The target is an ATP-binding cassette domain-containing protein from Runella, possibly a single domain of it. The binder is a nanobody of 125 residues.

Target sequence: MEPITILEIDSVELSFDERKILQSVYLKIPRYQITSILGRNGCGKSSLLQIVFGTMRATNKSVRVNGRYVESLYRQRNVARYLPQHPLTPSSMKVKDALAWYGVNLNEAKYNKLPTLISQRMGELSGGERRFIEALMVLLSPVPFVLLDEPFTNLAPIYVEVLKQHIVEQKQNKGVLITDHLYREVLDIADQNYLIQNGTTYLLTNPRQELVDRGYLPG

Starting nanobody: QVQLQESGGGLVQPGGSLRLSCAASGLTSSIAYMGWFRQAPGKEREFVAMILLKVGYTDYADSVKGRFTISRDNGKNTVYLQMDSLKPEDTAVYYCAASTTDFFSWRDPDVYDSWGQGTQVTVSS

Predicted complex (target, then binder):
């Protein structure tokens, strides 16, 4: 079996009632790279990740793994994991059980407070700490792709920096697709950047300057 | 493909106990979690209990918590539902289900890929 090296998304269309949210989206997510999706709130970033993963129905889509069509990426159990914006885990689940469920090696989770947390339940953590642990759980999963929906949102700056370090380290093992409101934090680590504007995607060749020119960043 | 076979249903008096079994066969290495649902006449199928096979985490509907216990056989894909302190409102067809997904929404029957044929539990004086 050839190693999984690329996830491709093409021709995504999504309408909600009469509103067209996505209109012919294209993304190429190579393994061993960090790929970003940038855009304003309400532009369809979270919907796109859900459509790619297969948890939201699109009007049209083509999702391919190594060129082979995949109806629902989540049904390909060892191919991808997804961090949604909402809490991922049940509040009653112990941290250690959640990590074990996703196959996370505790020695690879370089977070010095983790040993004191593993016997606690997810609902006993602060909201920011729970989000951070859930992001690590998905990111450190032994799968070729991870999809991260706003993993930095509502994290204290120290957690953002730790998470960025883990994402950069993990691209040696997998492809990472990420979106967040913290444009600078995403740009610091992304190898390629897409912008969603007017329902479609544009690959940015000079992302900081293009975001300034388009009014997403100040000059 | 996964096939599921339930057993252990029957007629029991209020306050009694029953133990249901569900044996999985076929492509069982793909099963992530197994659960029990029940359906009374004229009602929708409702969640009863589930167990994550790898780690043993369990979840229960509020209506059965403290009375029902789900468990698994070590090294095999067989789960059990021990039903204690049974009430007439527990009367239903009980269905075993299995999911190959890693979704945490296991209370939703739509995440389960395989279903048993059902076994009748009747609690009556």
């Amino acid at each position: 079996m050839e190693p999984i090296t690329i996830l491709e998304i093409d021709s995504v269309e999504l309408s909600f009632d009469e509103r067209k949210i996505l209109q012919s989206v294209y993304l190429k997510i190579p393994r061993y790279q960090i790929t970003s999706i940038l855009g304003r709130n309400g532009c369809g970033k979270s919907s796109l990740l859900q459509i790619v993963f297969g948890t939201m129905r699109a009007t049209n889509k083509s999702v391919r793994v190594n060129g082979r069509y995949v109806e629902s990426l989540y049904r390909q159990r060892n191919v991808a994991r997804y961090l949604p914006q909402h809490p991922l885990t049940p509040s009653s689940m112990k941290v250690k059980d959640a990590l074990a469920w996703y196959g996370v090696n505790l020695n690879e989770a370089k977070y010095n407070k983790l040993p004191t947390l593993i016997s606690q339940r997810m609902g006993e953590l602060s909201g920011g700490e729970r989000r951070f642990i859930e992001a690590l759980m998905v990111l450190l999963s032994p799968v070729p792709f991870v999809l991260l929906d706003e993993p930095f949102t509502n994290l204290a700056p120290i957690y953002v920096e730790v998470l960025k370090q883990h994402i950069v380290e993990q691209k040696q093992n997998k492809g990472v697709l990420i979106t967040d409101h913290l444009y600078r934090e995403v740009l610091d680590i992304a190898d390629q950047n897409y912008l969603i504007q007017n329902g479609t995607t544009y690959l940015l060749t000079n992302p900081r300057q293009e975001l300034v020119d388009r009014g997403y960043l100040p000059g | 493909q996964v096939q599921l076979q339930e057993s252990g249903g029957g007629l029991v008096q209020p306050g009694g106990s029953l133990r249901l079994s569900c044996a999985a066969s076929g492509l069982t290495s793909s099963i992530a979690y197994m659960g029990w649902f029940r359906q009374a006449p004229g009602k929708e199928r409702e969640f009863v209990a589930m167990i994550l096979l790898k780690v043993g985490y369990t979840d229960y509907a509020d209506s059965v918590k403290g009375r029902f216990t789900i468990s698994r056989d070590n090294g095999k894909n067989t789960v059990y539902l021990q039903m204690d302190s049974l009430k007439p409102e527990d009367t239903a067809v009980y269905y075993c289900a299995a999911s190959t997904t890693d979704f945490f929404s296991w209370r939703d029957p739509d995440v389960y890929d395989s279903w048993g044929q059902g076994t009748q539990v009747t609690v009556s004086s």

The site combines helical target residues, including F53, Y74, R75 and W101, with R81 on a strand and loop residues such as R77, P90 and M93. Numbering runs sequentially along each chain and follows no antibody scheme. All structures and outcomes here are computed, and none has been confirmed by experiment. Each candidate is compared with the parent, the best design so far.

## Candidate 1: I31R

The binder's I31, in CDR1, only grazes target R77. What verdict would you give I31R for binding the target?

Prediction: Neutral; binding is flat, and the parent stays.

The arginine lies against target W101 and hydrogen bonds to its backbone, but it also approaches the like-charged target R81. A few contacts elsewhere disappear, so gains and costs may cancel.

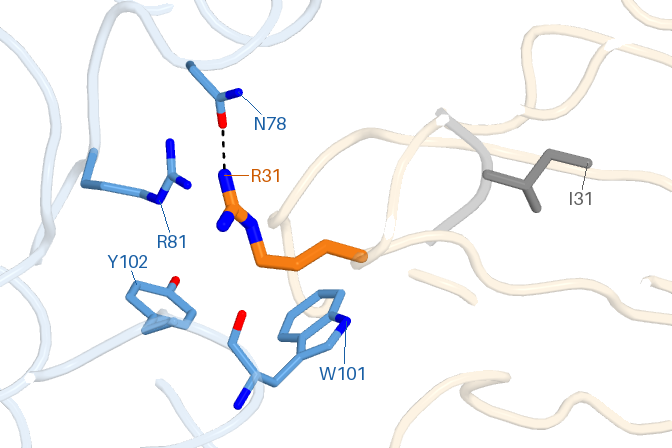
I31R near target R81, W101 and Y102, with the old binder laid onto the new pose, the old side chain gray, the new one orange and target residues blue. Each close-up shows one of several predicted models, with close polar atoms joined by dashes; a bond that most other predictions lack is treated as absent in the text.

## Candidate 2: I31F/F103D

While I31 sits at the fringe by target R77, the binder's F103, in CDR3, rests against target F53, T55 and Y74. Which direction does affinity move with I31F/F103D?

Prediction: Downward, so the parent stays.

F31 still only brushes target R77, and D103 finds no lasting partner. Placing a charge beside an aromatic patch is a plausible cause, although the two substitutions cannot be judged separately.

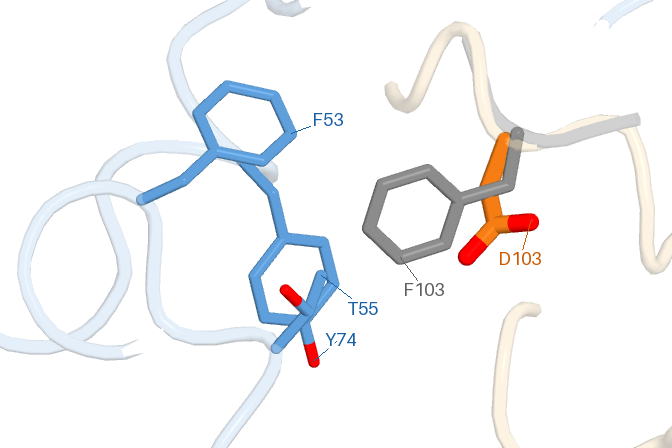
F103D with target F53, T55 and Y74.

## Candidate 3: A32F

The binder's small A32, in CDR1, touches target W101. Would A32F likely compromise the hold on the target?

Prediction: Yes, it would likely weaken it, and the parent stays.

F32 still meets target W101, and binder D102 gains a backbone hydrogen bond to that residue. However, binder K54 and V55 lose their packing against target W101 and A100, respectively. The rigid ring may be crowding CDR2 aside.

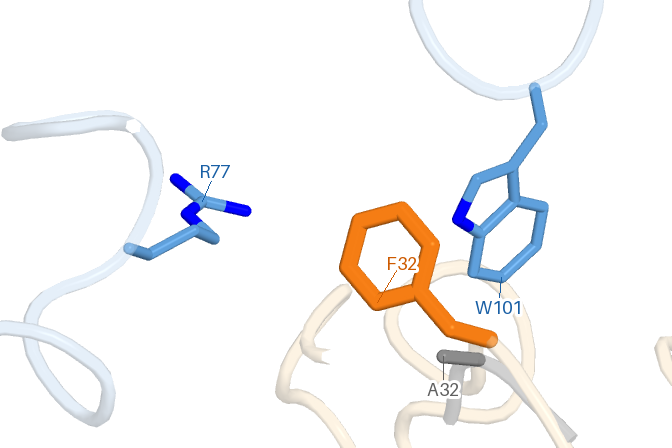
A32F with target R77 and W101.

## Candidate 4: L52F

The binder's L52, in CDR2, also leans on target W101. Would ordering L52F give you a better binder than the parent?

Prediction: No, a worse binder. The parent is kept.

F52 reaches target M93 as well as W101, but binder K54 slips off target W101 and binder F104 loses target M137. The extra bulk seems to disturb neighbours that already fit.

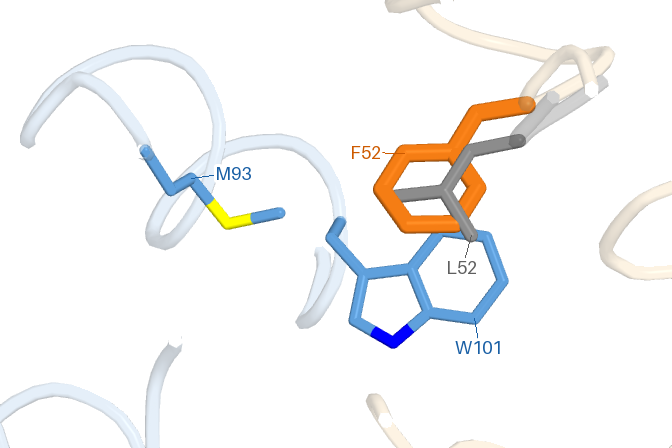
L52F with target M93 and W101.

## Candidate 5: L52Y

The parent still has L52 against target W101. What verdict would you give L52Y?

Prediction: Very unfavourable; binding drops sharply, and the parent stays.

The modelled complex is too uncertain for its contacts to be read. Since phenylalanine also fares poorly, the space may suit leucine better than a ring, with tyrosine's hydroxyl adding a polar group that is hard to bury.

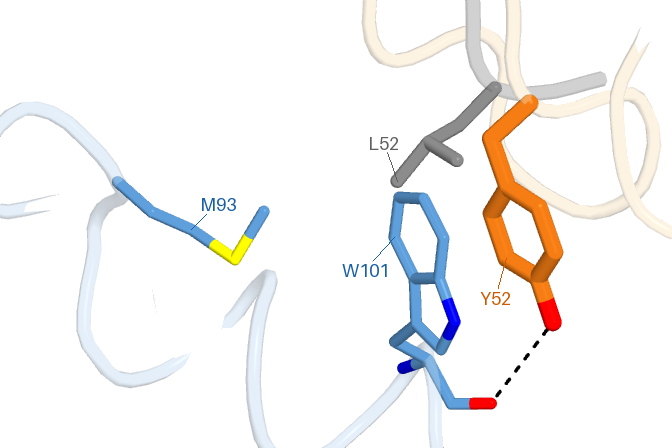
L52Y with target M93 and W101.

## Candidate 6: A32E

Back in CDR1, binder A32 makes a nonpolar contact with target W101. Which way does affinity move with A32E?

Prediction: Upward. This candidate becomes the parent.

E32 hydrogen bonds to target W101, and binder Y57 settles against target S92. Unlike phenylalanine, glutamate is flexible and can accept a hydrogen bond from tryptophan's ring NH. Its negative charge probably also suits the nearby target R77.

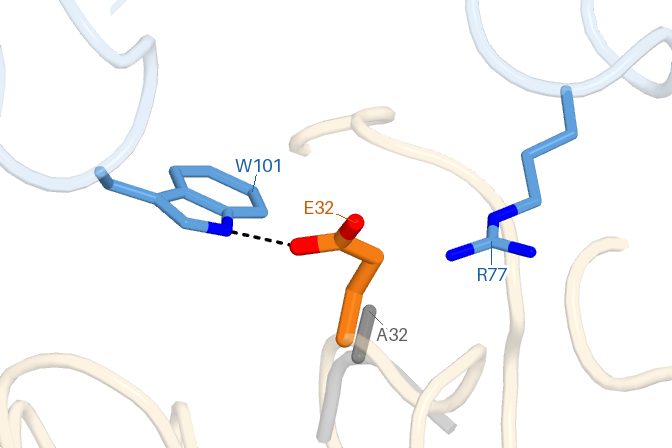
A32E with target R77 and W101.

## Candidate 7: F103S

In the new parent, binder F103 contacts target F53 and T55. Would F103S likely loosen the binder's hold?

Prediction: Unlikely; the hold stays about the same, and the parent is kept.

S103 gives up both contacts and merely skims target W101, while binder Y57 loses its packing with target S92. That so much can go at no clear cost suggests the phenylalanine contributes little.

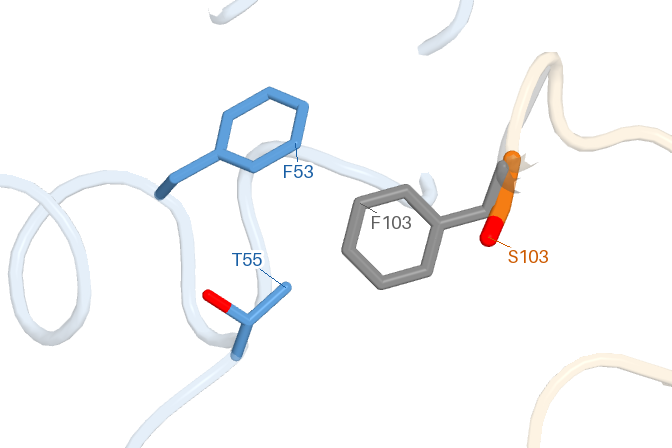
F103S with target F53 and T55.

## Candidate 8: V111I

The binder's V111, in CDR3, has only a glancing contact with target R75. Would ordering V111I give you a better binder?

Prediction: No, an equivalent one, so the parent stays.

Isoleucine meets target R75 just as lightly. Its extra carbon apparently finds nothing to fill.

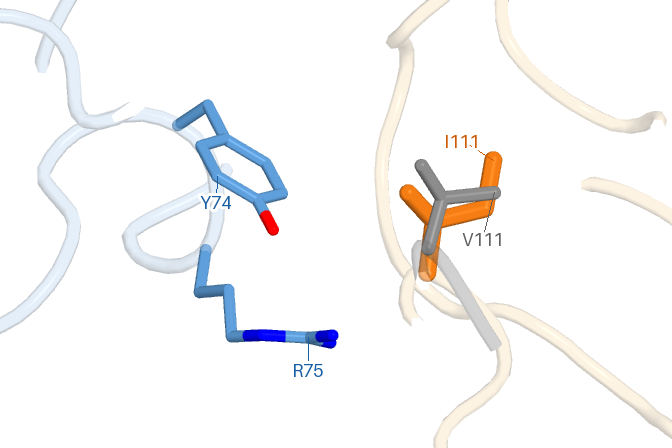
V111I with target Y74 and R75.

## Candidate 9: D110K

The binder's D110, in CDR3, hydrogen bonds through its backbone to target R75. What is your verdict on D110K?

Prediction: Strongly unfavourable; binding falls a long way. The parent stays.

The backbone bond survives, but the interface shifts. Binder E32 trades its hydrogen bond to target W101 for simple packing, Y33 leaves that tryptophan, and V55 leaves target D97. New hydrogen bonds from binder Y57 to target D97 and the backbone of K94 do not compensate. Reversing the charge near target R75 may introduce repulsion or unsettle CDR3.

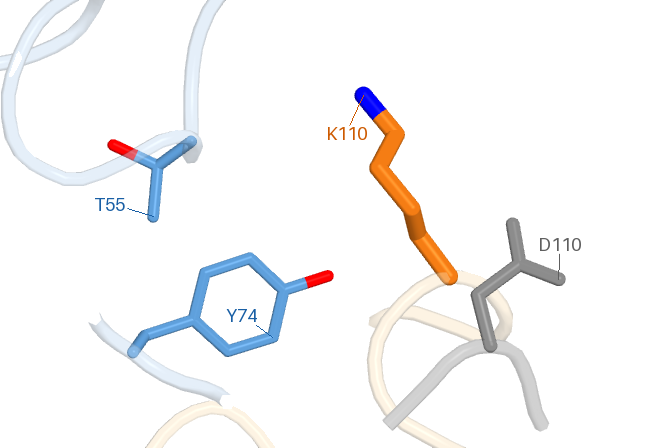
D110K with target T55 and Y74.

## Candidate 10: F103I

Binder F103 still lies against target F53 and T55. In which direction does F103I move affinity?

Prediction: Upward, making this the new parent.

I103 contacts target F53 and Y74, and the gain comes even though binder D113 loses its salt bridge to target R75. A compact, branched side chain may fit this aromatic patch better than a ring, while offering nonpolar surface that serine and aspartate lack.

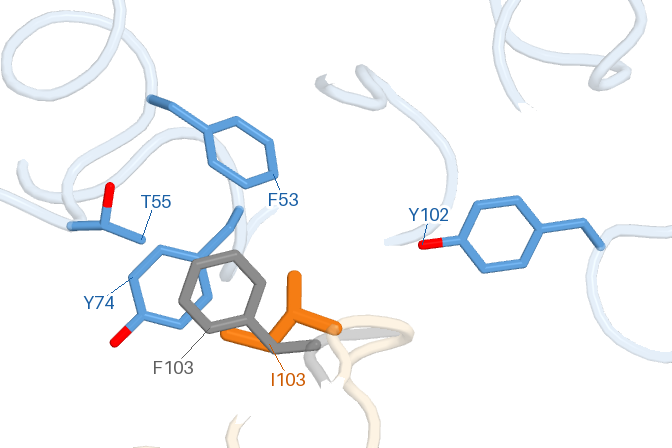
F103I with target F53, T55, Y74 and Y102.

## Candidate 11: F104S

Next along CDR3, binder F104 sits among target L88, T89, P90, M93, W101, Y102 and M137. Would F104S likely compromise the hold?

Prediction: Yes, severely. The parent is kept.

No reliable binding arrangement emerges. Serine would leave this largely hydrophobic pocket empty, so F104 is probably an anchor. The same substitution is harmless one position earlier, a reminder that surroundings decide what a side chain is worth.

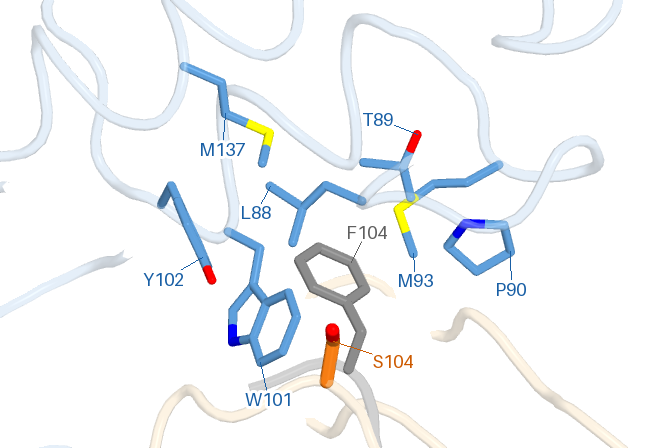
F104S laid onto the earlier design's pose, with the target pocket including P90, M93, W101 and M137.

## Candidate 12: S30E/V111K

In CDR1, binder S30 touches target R77 and hydrogen bonds to it through the backbone. Binder V111 lightly brushes target Y74 and R75. Would ordering S30E/V111K get you a better binder?

Prediction: No, a far worse one, and the parent stays.

E30 keeps only the backbone bond, and K111 has no stable contact. Binder D113 regains its salt bridge, but Y33 loses target W101, I103 loses target F53, and D102 loses a backbone bond to target Y102. Lysine near target R75 could be repelled, though either substitution may be responsible.

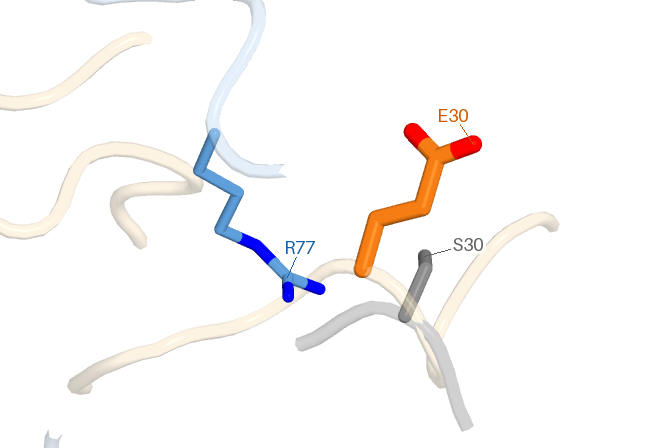
S30E with target R77.

## Candidate 13: T28V/D102V

The binder's T28, in CDR1, makes no consistent contact. Its D102, in CDR3, touches target R81 and Y102, with a salt bridge to the first and a backbone hydrogen bond to the second. What verdict would you give T28V/D102V?

Prediction: Favourable; binding goes up, and this becomes the parent.

V28 remains out of contact. V102 gives up both polar bonds and nestles against target R81, W101 and Y102. Binder V111 now rests on target Y74, while binder V55 leaves target W101. Nonpolar packing may be worth more here than a salt bridge, but neither substitution is tested alone.

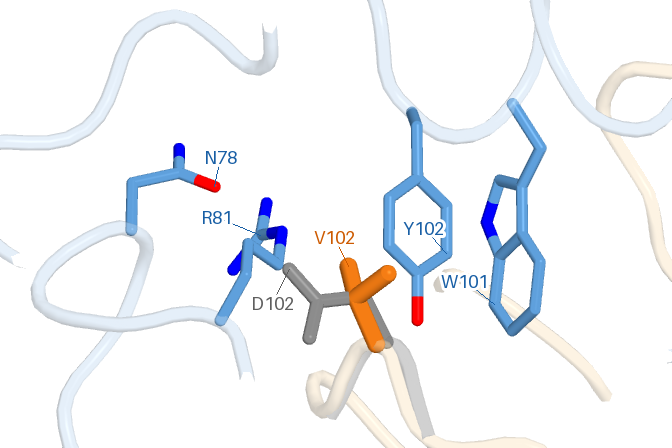
D102V with target R81, W101 and Y102.

## Candidate 14: S30W

Binder S30 holds target R77 by a backbone hydrogen bond. Where does affinity go with S30W?

Prediction: Nowhere; it stays put, and so does the parent.

W30 lies against target R77, but the hydrogen bond goes, as does the contact between binder I103 and target F53. The exchange appears roughly even.

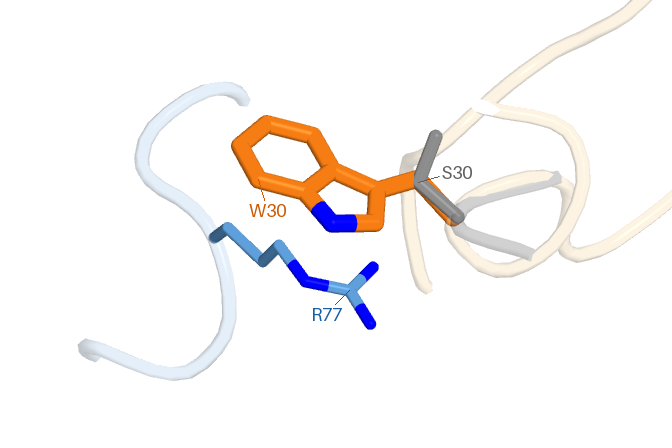
S30W with target R77.

## The resulting design

The best design is candidate 13, which carries T28V/A32E/D102V/F103I. It is predicted to bind far better than the starting nanobody, through a confidently modelled interface.

Final sequence: QVQLQESGGGLVQPGGSLRLSCAASGLVSSIEYMGWFRQAPGKEREFVAMILLKVGYTDYADSVKGRFTISRDNGKNTVYLQMDSLKPEDTAVYYCAASTTVIFSWRDPDVYDSWGQGTQVTVSS

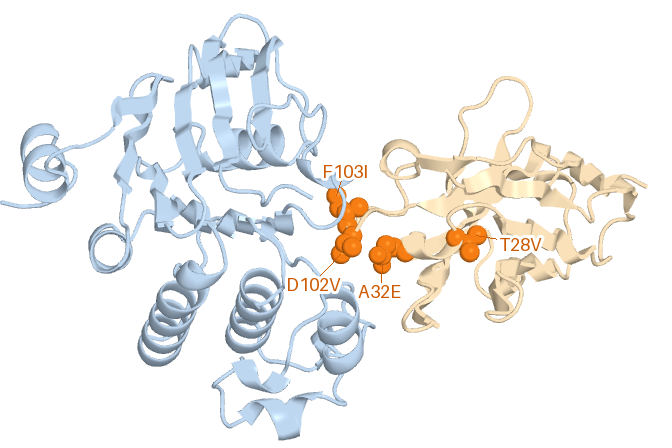
The final complex, with the target pale blue, the binder pale orange and side chains that differ from the start as orange spheres.

## What this target wants

The predictions favor an interface built around target W101 and the hydrophobic pocket beside it. Keep the binder's F104 in that pocket, with Y33, L52 and W106 against the tryptophan. Glutamate is favored at binder position 32, where in the final design it hydrogen bonds to target W101 and forms a salt bridge with target R77.

Compact nonpolar residues are favored just before the anchor: isoleucine at binder position 103 and, less certainly, valine at 102, which arrives together with V28. Single substitutions at binder positions 30, 31 and 111 bring no predicted gain.

The predictions argue against aromatic rings at binder positions 32 and 52, against shrinking F104 to serine, and against replacing D110 with lysine near target R75. Aspartate at 103 and lysine at 111 are also suspect, although each appears only alongside another substitution.